# Substitutions in a minibinder against a RelE/ParE family toxin

The target is a type II toxin-antitoxin system RelE/ParE family toxin.

Target sequence: MKPVNLSRRAETDLAEAVGFIARENPAAAIAMRHRIAEAFALFARFPEAGIAQPGQAERILQAKGTPYRLIYRSDMAGVVILRIWHGARSWPPVS

Starting binder sequence: MSPEDRKLFEKMKELFEKTENRLILRLMISVVEEFIAAGGDDEKELKEFLEKLRKKLEREERRHQ

All structures and binding outcomes here are computational predictions, and none has been measured.

## Step 1: T19W

The binder's T19, in the loop between its first two helices, hydrogen-bonded to the backbone of target V4. The predicted outcome of T19W was a large loss of affinity, and the starting design remained the running best. The variant could not be placed reliably on the target. Tryptophan lacks threonine's hydroxyl and is far bulkier, so it probably could not reproduce this close approach to the target's strand.

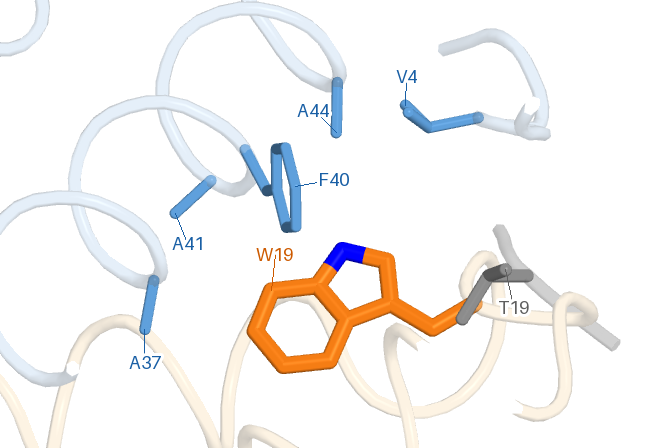
T19W near target V4, F40 and A44, with the old side chain in gray, the new one in orange and target residues in blue. The close-ups each come from a single predicted structure, whose polar contacts are dashed; a bond that most other predictions lack is treated as absent in the text.

## Step 2: E4W and V31E

In the binder's first helix, E4 formed a salt bridge with target R35; in its second, V31 lay against target R33 and H34. After E4W and V31E, the binder was predicted to show a large loss in affinity relative to the running best, and both were discarded. No dependable bound structure emerged. Either removing the salt bridge or putting a charge into a packed position could have been responsible.

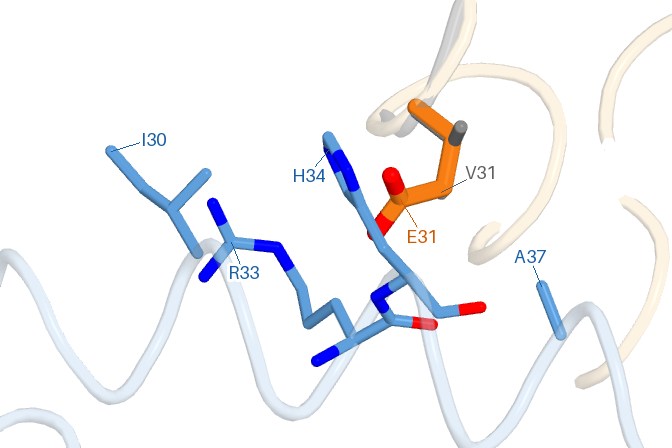
V31E overlaid on the earlier design's pose, near target I30, R33, H34 and A37.

## Step 3: L8F and S30G

Binder L8, in the first helix, rested on target H34, A37 and E38, while S30, in the second, only grazed target R33. With L8F and S30G, the modelled binder appeared to bind much less tightly, so neither was kept. Its position on the target was uncertain. The aromatic ring may have crowded the target's helix, or glycine may have destabilized the binder's own.

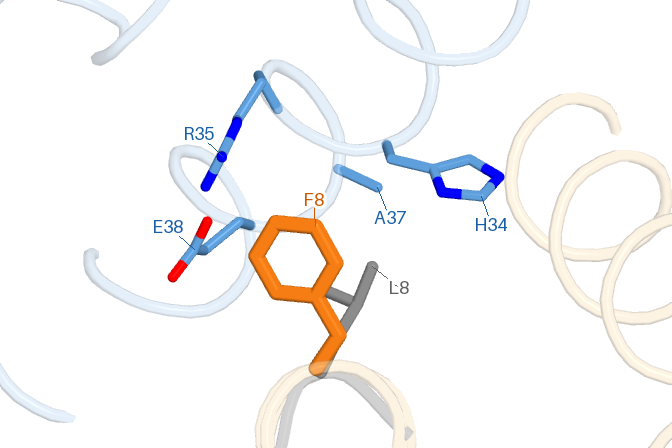
L8F overlaid on the earlier design's pose, near target H34, A37 and E38.

## Step 4: K11M

Binder K11, in the first helix, made a salt bridge with target E38. For K11M, the prediction was a large gain of affinity, and this variant became the running best. The methionine settled against target A41 and L42. A flexible, uncharged side chain probably suited this hydrophobic patch better than lysine, whose exposed salt bridge may have been worth little in competition with water.

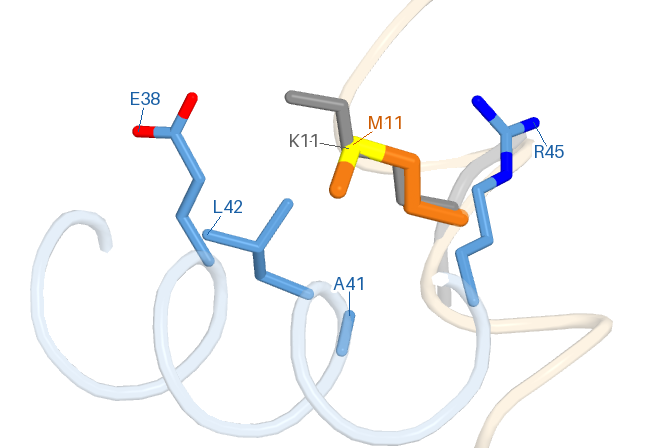
K11M beside target E38, A41, L42 and R45.

## Step 5: E14I and L15I

Further along the binder's first helix, E14 paired with the charge of target R45, and L15 contacted target V4, F40, A41 and A44. After E14I and L15I, computed affinity fell far below that of the running best, and the pair was dropped. I14 still touched R45 but could form no salt bridge, and I15 no longer reached A44, although binder S30 gained a hydrogen bond to target R33. The lost charge pair is a plausible cause, as is isoleucine's branching close to the helix backbone.

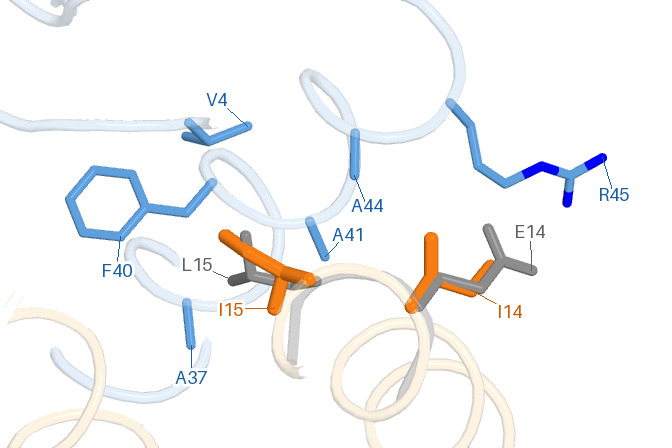
L15I and E14I with target V4, F40, A41, A44 and R45.

## Step 6: E61D

Binder E61, in the third helix, had no persistent contact with the target. With E61D, the binder was predicted to bind about as tightly as before, and the running best stood. Aspartate made no lasting contact either, as one might expect of a conservative substitution away from the interface.

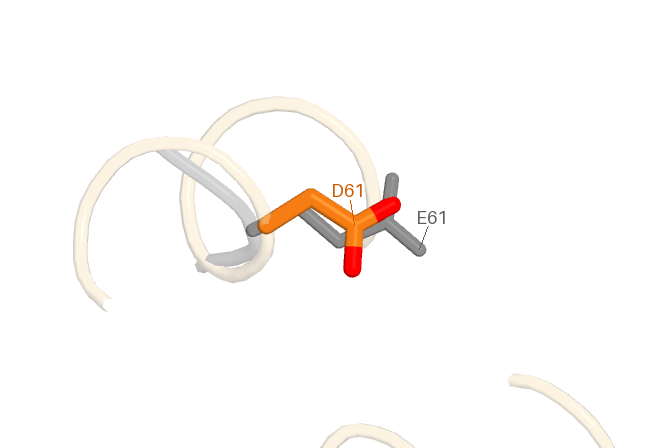
E61D, with no target residue close enough to be drawn.

## Step 7: N21V and I24Y

The binder's loop residue N21 hydrogen-bonded to target N5 and E11 and touched L6. Nearby, in the second helix, I24 sat against target V4, N5, L6 and F40. The predicted result of N21V and I24Y was a large loss of affinity, and neither was retained. The model found no convincing placement for the binder. Valine cannot make asparagine's side-chain hydrogen bonds, and tyrosine may have been too large for the isoleucine's space; either could explain the loss.

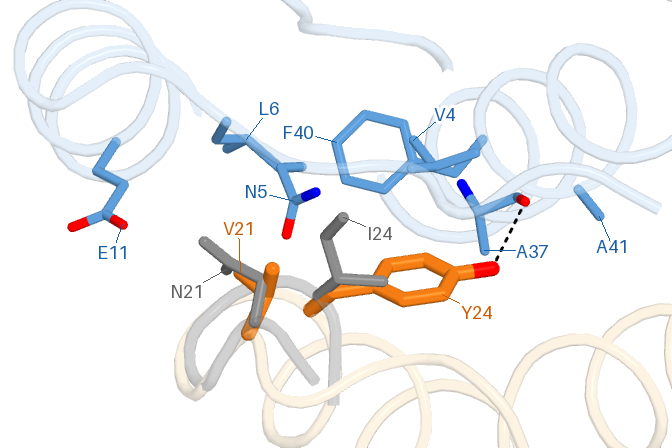
I24Y and N21V near target V4, N5, L6, E11 and F40.

## Step 8: K18M and L23A

At the end of the binder's first helix, K18 made a backbone-to-backbone hydrogen bond with target V4, and both touched target A44 and hydrogen-bonded to its backbone. Binder L23, in the second helix, leaned on target E11. After K18M and L23A, the binder showed a predicted gain in affinity over the running best and replaced it, carrying M11, M18 and A23 forward.

M18 kept the V4 bond, gave up the bond to A44, and lay along target M1, K2, P3 and A44. A23 still touched E11. Binder M11, E14 and N21 gained contacts with target E38, M1 and N5, respectively, while L15 lost A44. Removing a charge at 18 or trimming a hydrophobic side chain beside a glutamate may have helped, but neither substitution was tested alone.

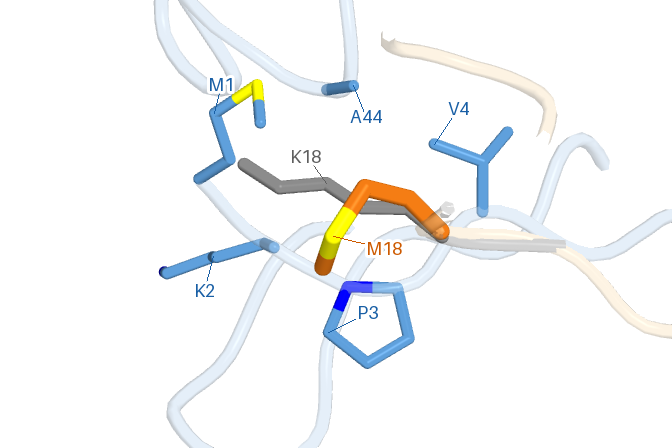
K18M beside target M1, K2, P3, V4 and A44.

## Step 9: D5E and E34D

Binder D5, in the first helix, brushed target H34. Binder E34, in the second, touched target I30, formed a salt bridge with R33 and hydrogen-bonded to H34. With D5E and E34D, the binder appeared in the model to bind about as tightly, and the running best was unchanged. E5 made no steady contact, while D34 preserved all of the glutamate's interactions, suggesting that either acidic side chain could serve there.

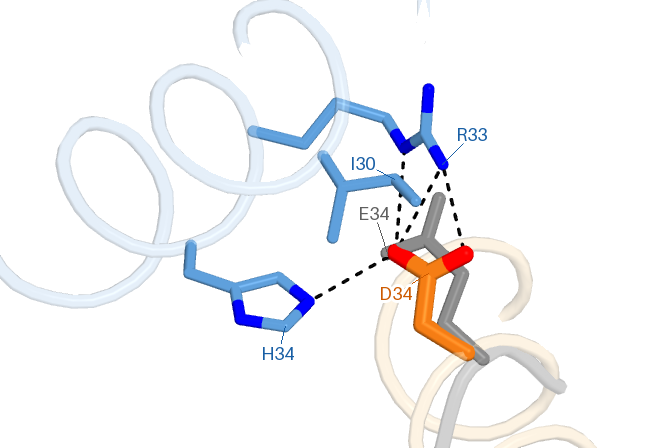
E34D with target I30, R33 and H34.

## Step 10: M11Y and V31W

Binder M11 now contacted target E38, A41 and L42, and V31 still met target R33 and H34. The computed outcome of M11Y and V31W was a loss of affinity, so both were set aside.

Y11 reached target A41, L42, R45 and F46, and W31 touched H34 and hydrogen-bonded to E38. Binder M12 also gained contacts, but L8 lost target H34 and A37, and E14 lost target M1. One or both rings may have shifted the first helix, making new contacts at the expense of established ones.

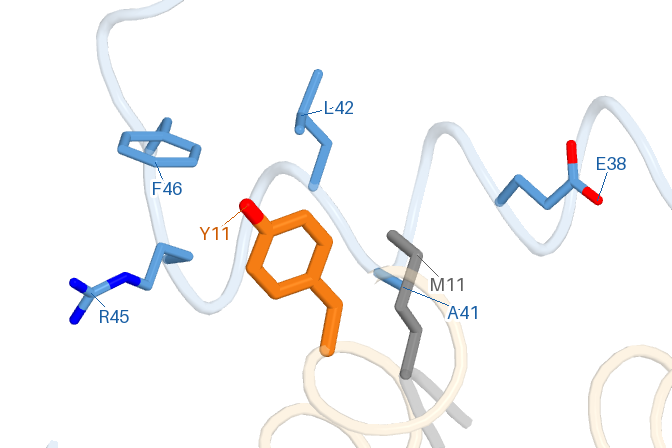
M11Y near target E38, A41, L42, R45 and F46.

## Step 11: M12W

Binder M12, in the first helix, made only a glancing contact with target A37. After M12W, the binder was expected to show a large loss in affinity relative to the running best, and methionine stayed. Tryptophan merely skimmed target A37, E38 and A41, while binder L8 lost A37 and M11 lost E38. The ring probably disturbed its neighbours' packing without supplying much of its own.

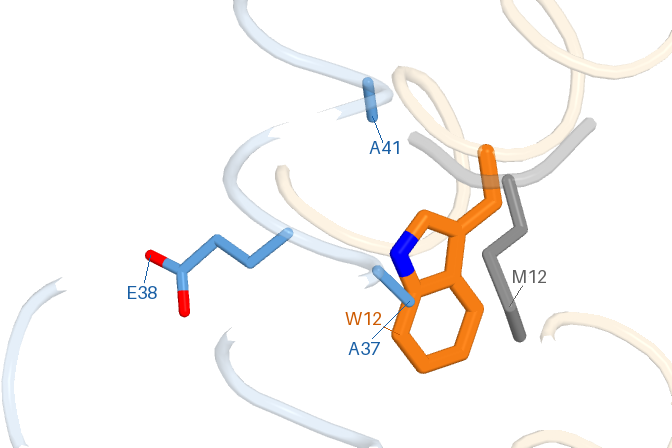
M12W near target A37, E38 and A41.

## Step 12: L27F

Binder L27, in the second helix, nestled among target R33, I36, A37 and F40. With L27F, the modelled binder appeared to bind about as tightly as the running best, which kept its leucine. Phenylalanine retained those partners and reached target L14 and V18, while binder V31 lost target R33. This hydrophobic site seemed to have room for a ring, though the extra reach brought no net benefit.

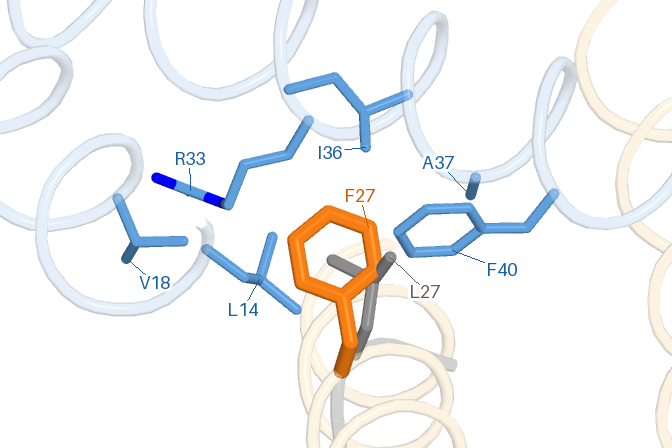
L27F among target L14, V18, R33, I36, A37 and F40.

## Step 13: A23H and L27M

Binder A23 touched target E11, and L27 occupied its site beside target R33, I36, A37 and F40. For A23H and L27M, a loss of affinity was predicted, and neither went forward. H23 hydrogen-bonded to E11, and M27 kept leucine's partners and added target L14. Binder S30 gained contact with target R33, while N21 lost its packing against target N5. These mostly added contacts do not explain the loss.

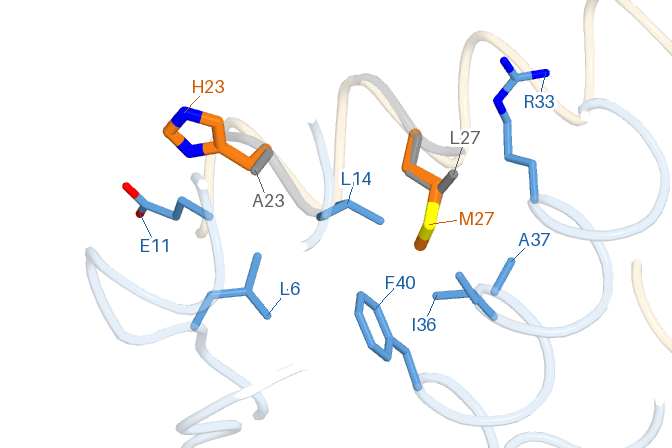
L27M and A23H with target E11, L14, R33, I36, A37 and F40.

## Step 14: M18N

Binder M18 lay along target M1, K2, P3 and A44, with its backbone bonded to V4. After M18N, predicted affinity was about level with the running best, and M18 was retained. Asparagine preserved the V4 bond and the A44 contact but lost the other three partners. Packing against the target's N-terminus therefore seemed dispensable and was unlikely, by itself, to explain the gain in step 8.

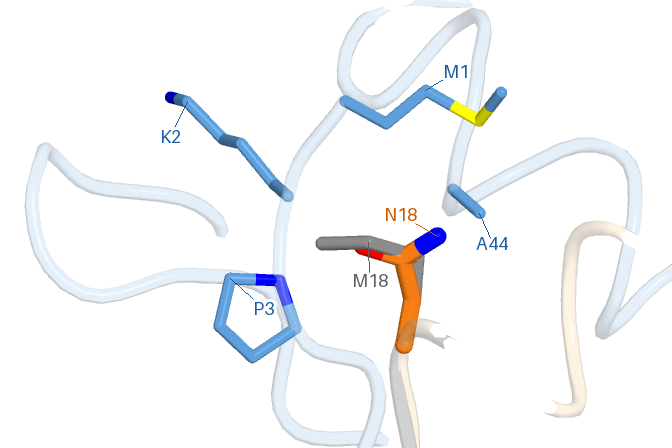
M18N near target M1, K2, P3 and A44.

## Step 15: T19N and S30Y

Binder T19 still hydrogen-bonded to the backbone of target V4, and S30 scarcely reached target R33. With T19N and S30Y, the binder was predicted to bind less tightly, and the pair was rejected. Y30 rested against R33, but N19 only grazed V4. Binder M18 lost its V4 bond and A44 contact, and N21 lost target L6. As in step 1, replacing threonine may have loosened the loop's hold on the strand, although a role for S30Y cannot be excluded.

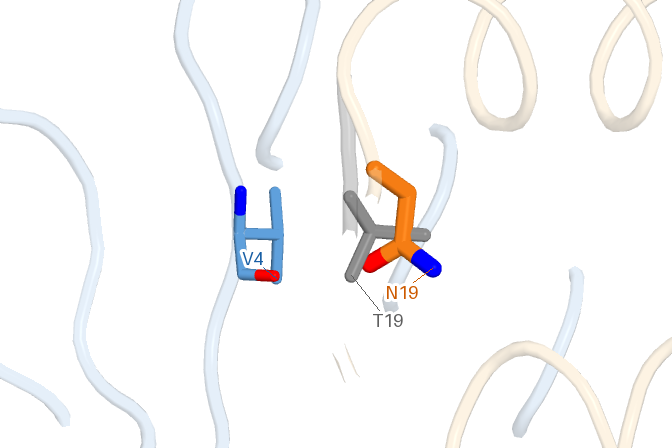
T19N beside target V4.

## Step 16: I24W and L27E

Binder I24 contacted target V4, N5, L6 and F40, and L27 contacted target R33, I36, A37 and F40. The prediction for I24W and L27E was a large loss of affinity, leaving the running best in place. No trustworthy complex was obtained. Tryptophan may have overfilled position 24, as tyrosine may have in step 7, and glutamate would have brought a charge into a largely hydrophobic site.

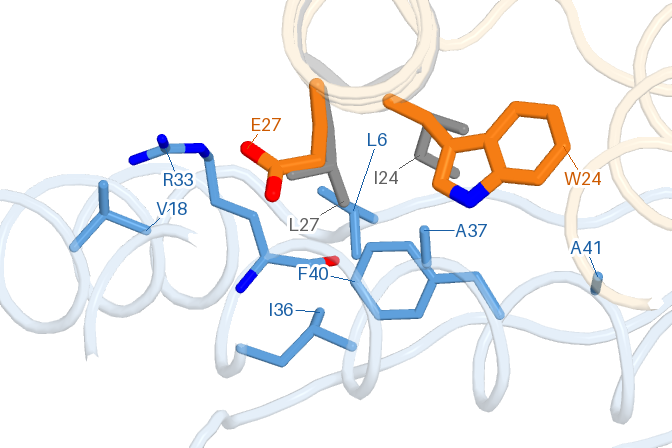
I24W and L27E overlaid on the earlier design's pose, near target L6, R33, I36, A37 and F40.

## Step 17: L15Y

Binder L15 sat against target V4, F40 and A41. After L15Y, the binder showed a large computed loss in affinity relative to the running best, so leucine remained. Tyrosine touched F40, A41 and A44 but not V4. Binder M18 and T19 both lost their hydrogen bonds to V4, and M18 also lost A44. The larger side chain probably pushed the end of the helix away from the target's strand. Together with step 5, this suggested that shape mattered here as well as hydrophobicity.

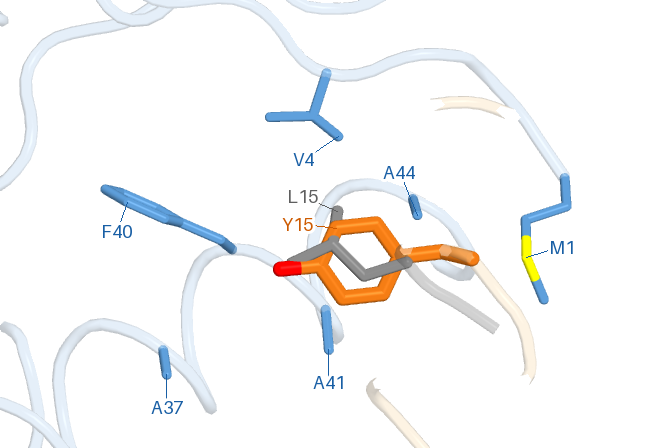
L15Y near target V4, F40, A41 and A44.

## Step 18: N21R and E34R

Binder N21 hydrogen-bonded to target N5 and E11 and touched N5 and L6, while E34 engaged target I30, R33 and H34. With N21R and E34R, the binder appeared in the prediction to bind far less tightly, and both were discarded. The model could not settle on a bound arrangement. Arginine may have been too long for asparagine's hydrogen bonds at 21, and at 34 it would have faced the like charge of target R33.

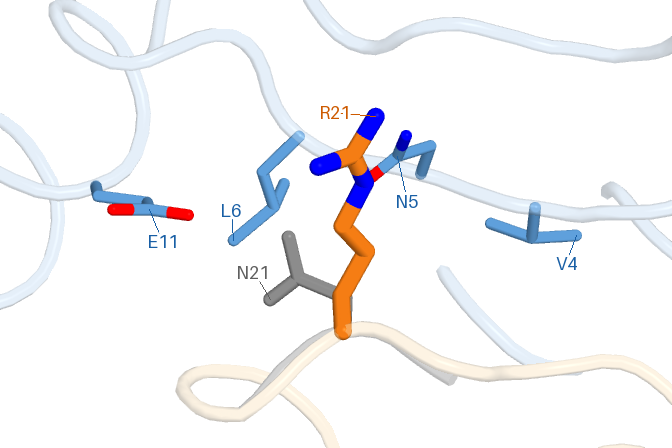
N21R overlaid on the earlier design's pose, near target V4, N5, L6 and E11.

## The final design and what the target wants

The best design overall came from step 8 and carried K11M, K18M and L23A. It was predicted to bind far more tightly than the starting design, with a confidently modelled interface.

Final binder sequence: MSPEDRKLFEMMKELFEMTENRAILRLMISVVEEFIAAGGDDEKELKEFLEKLRKKLEREERRHQ

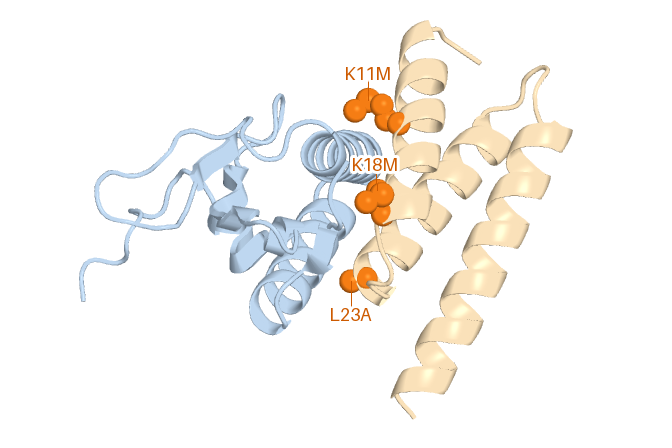
The final complex, with the target in pale blue, the binder in pale orange and the side chains that differ from the start as orange spheres.

The predictions favor medium-sized hydrophobic side chains against the target helix that runs through R33, A37, F40 and A41: binder L8, M11, L15, I24, L27 and V31. Methionine at 11, facing target A41 and L42, was the only improvement traceable to a single substitution. Position 27 accepted phenylalanine as well as leucine.

At the target's N-terminal strand, the predictions favor preserving the hydrogen bonds from binder T19 and the backbone of residue 18 to target V4, and from binder N21 to target N5 and E11. Methionine and asparagine served about equally at 18, and alanine sufficed at 23. They also favor keeping acidic residues at binder positions 14 and 34, opposite target R45 and R33, although these were removed only alongside other substitutions.

The clearest thing to avoid is excess bulk: tryptophan at binder position 12 or 19, or tyrosine at 15, each caused a large predicted loss alone. Aromatic rings at 8, 11, 24 and 31 and glutamate at 27 or 31 also appeared in poorer designs, though always with a second substitution. Across these steps, the predictions favored a close fit that preserved neighbouring interactions over side chains that simply reached more of the target.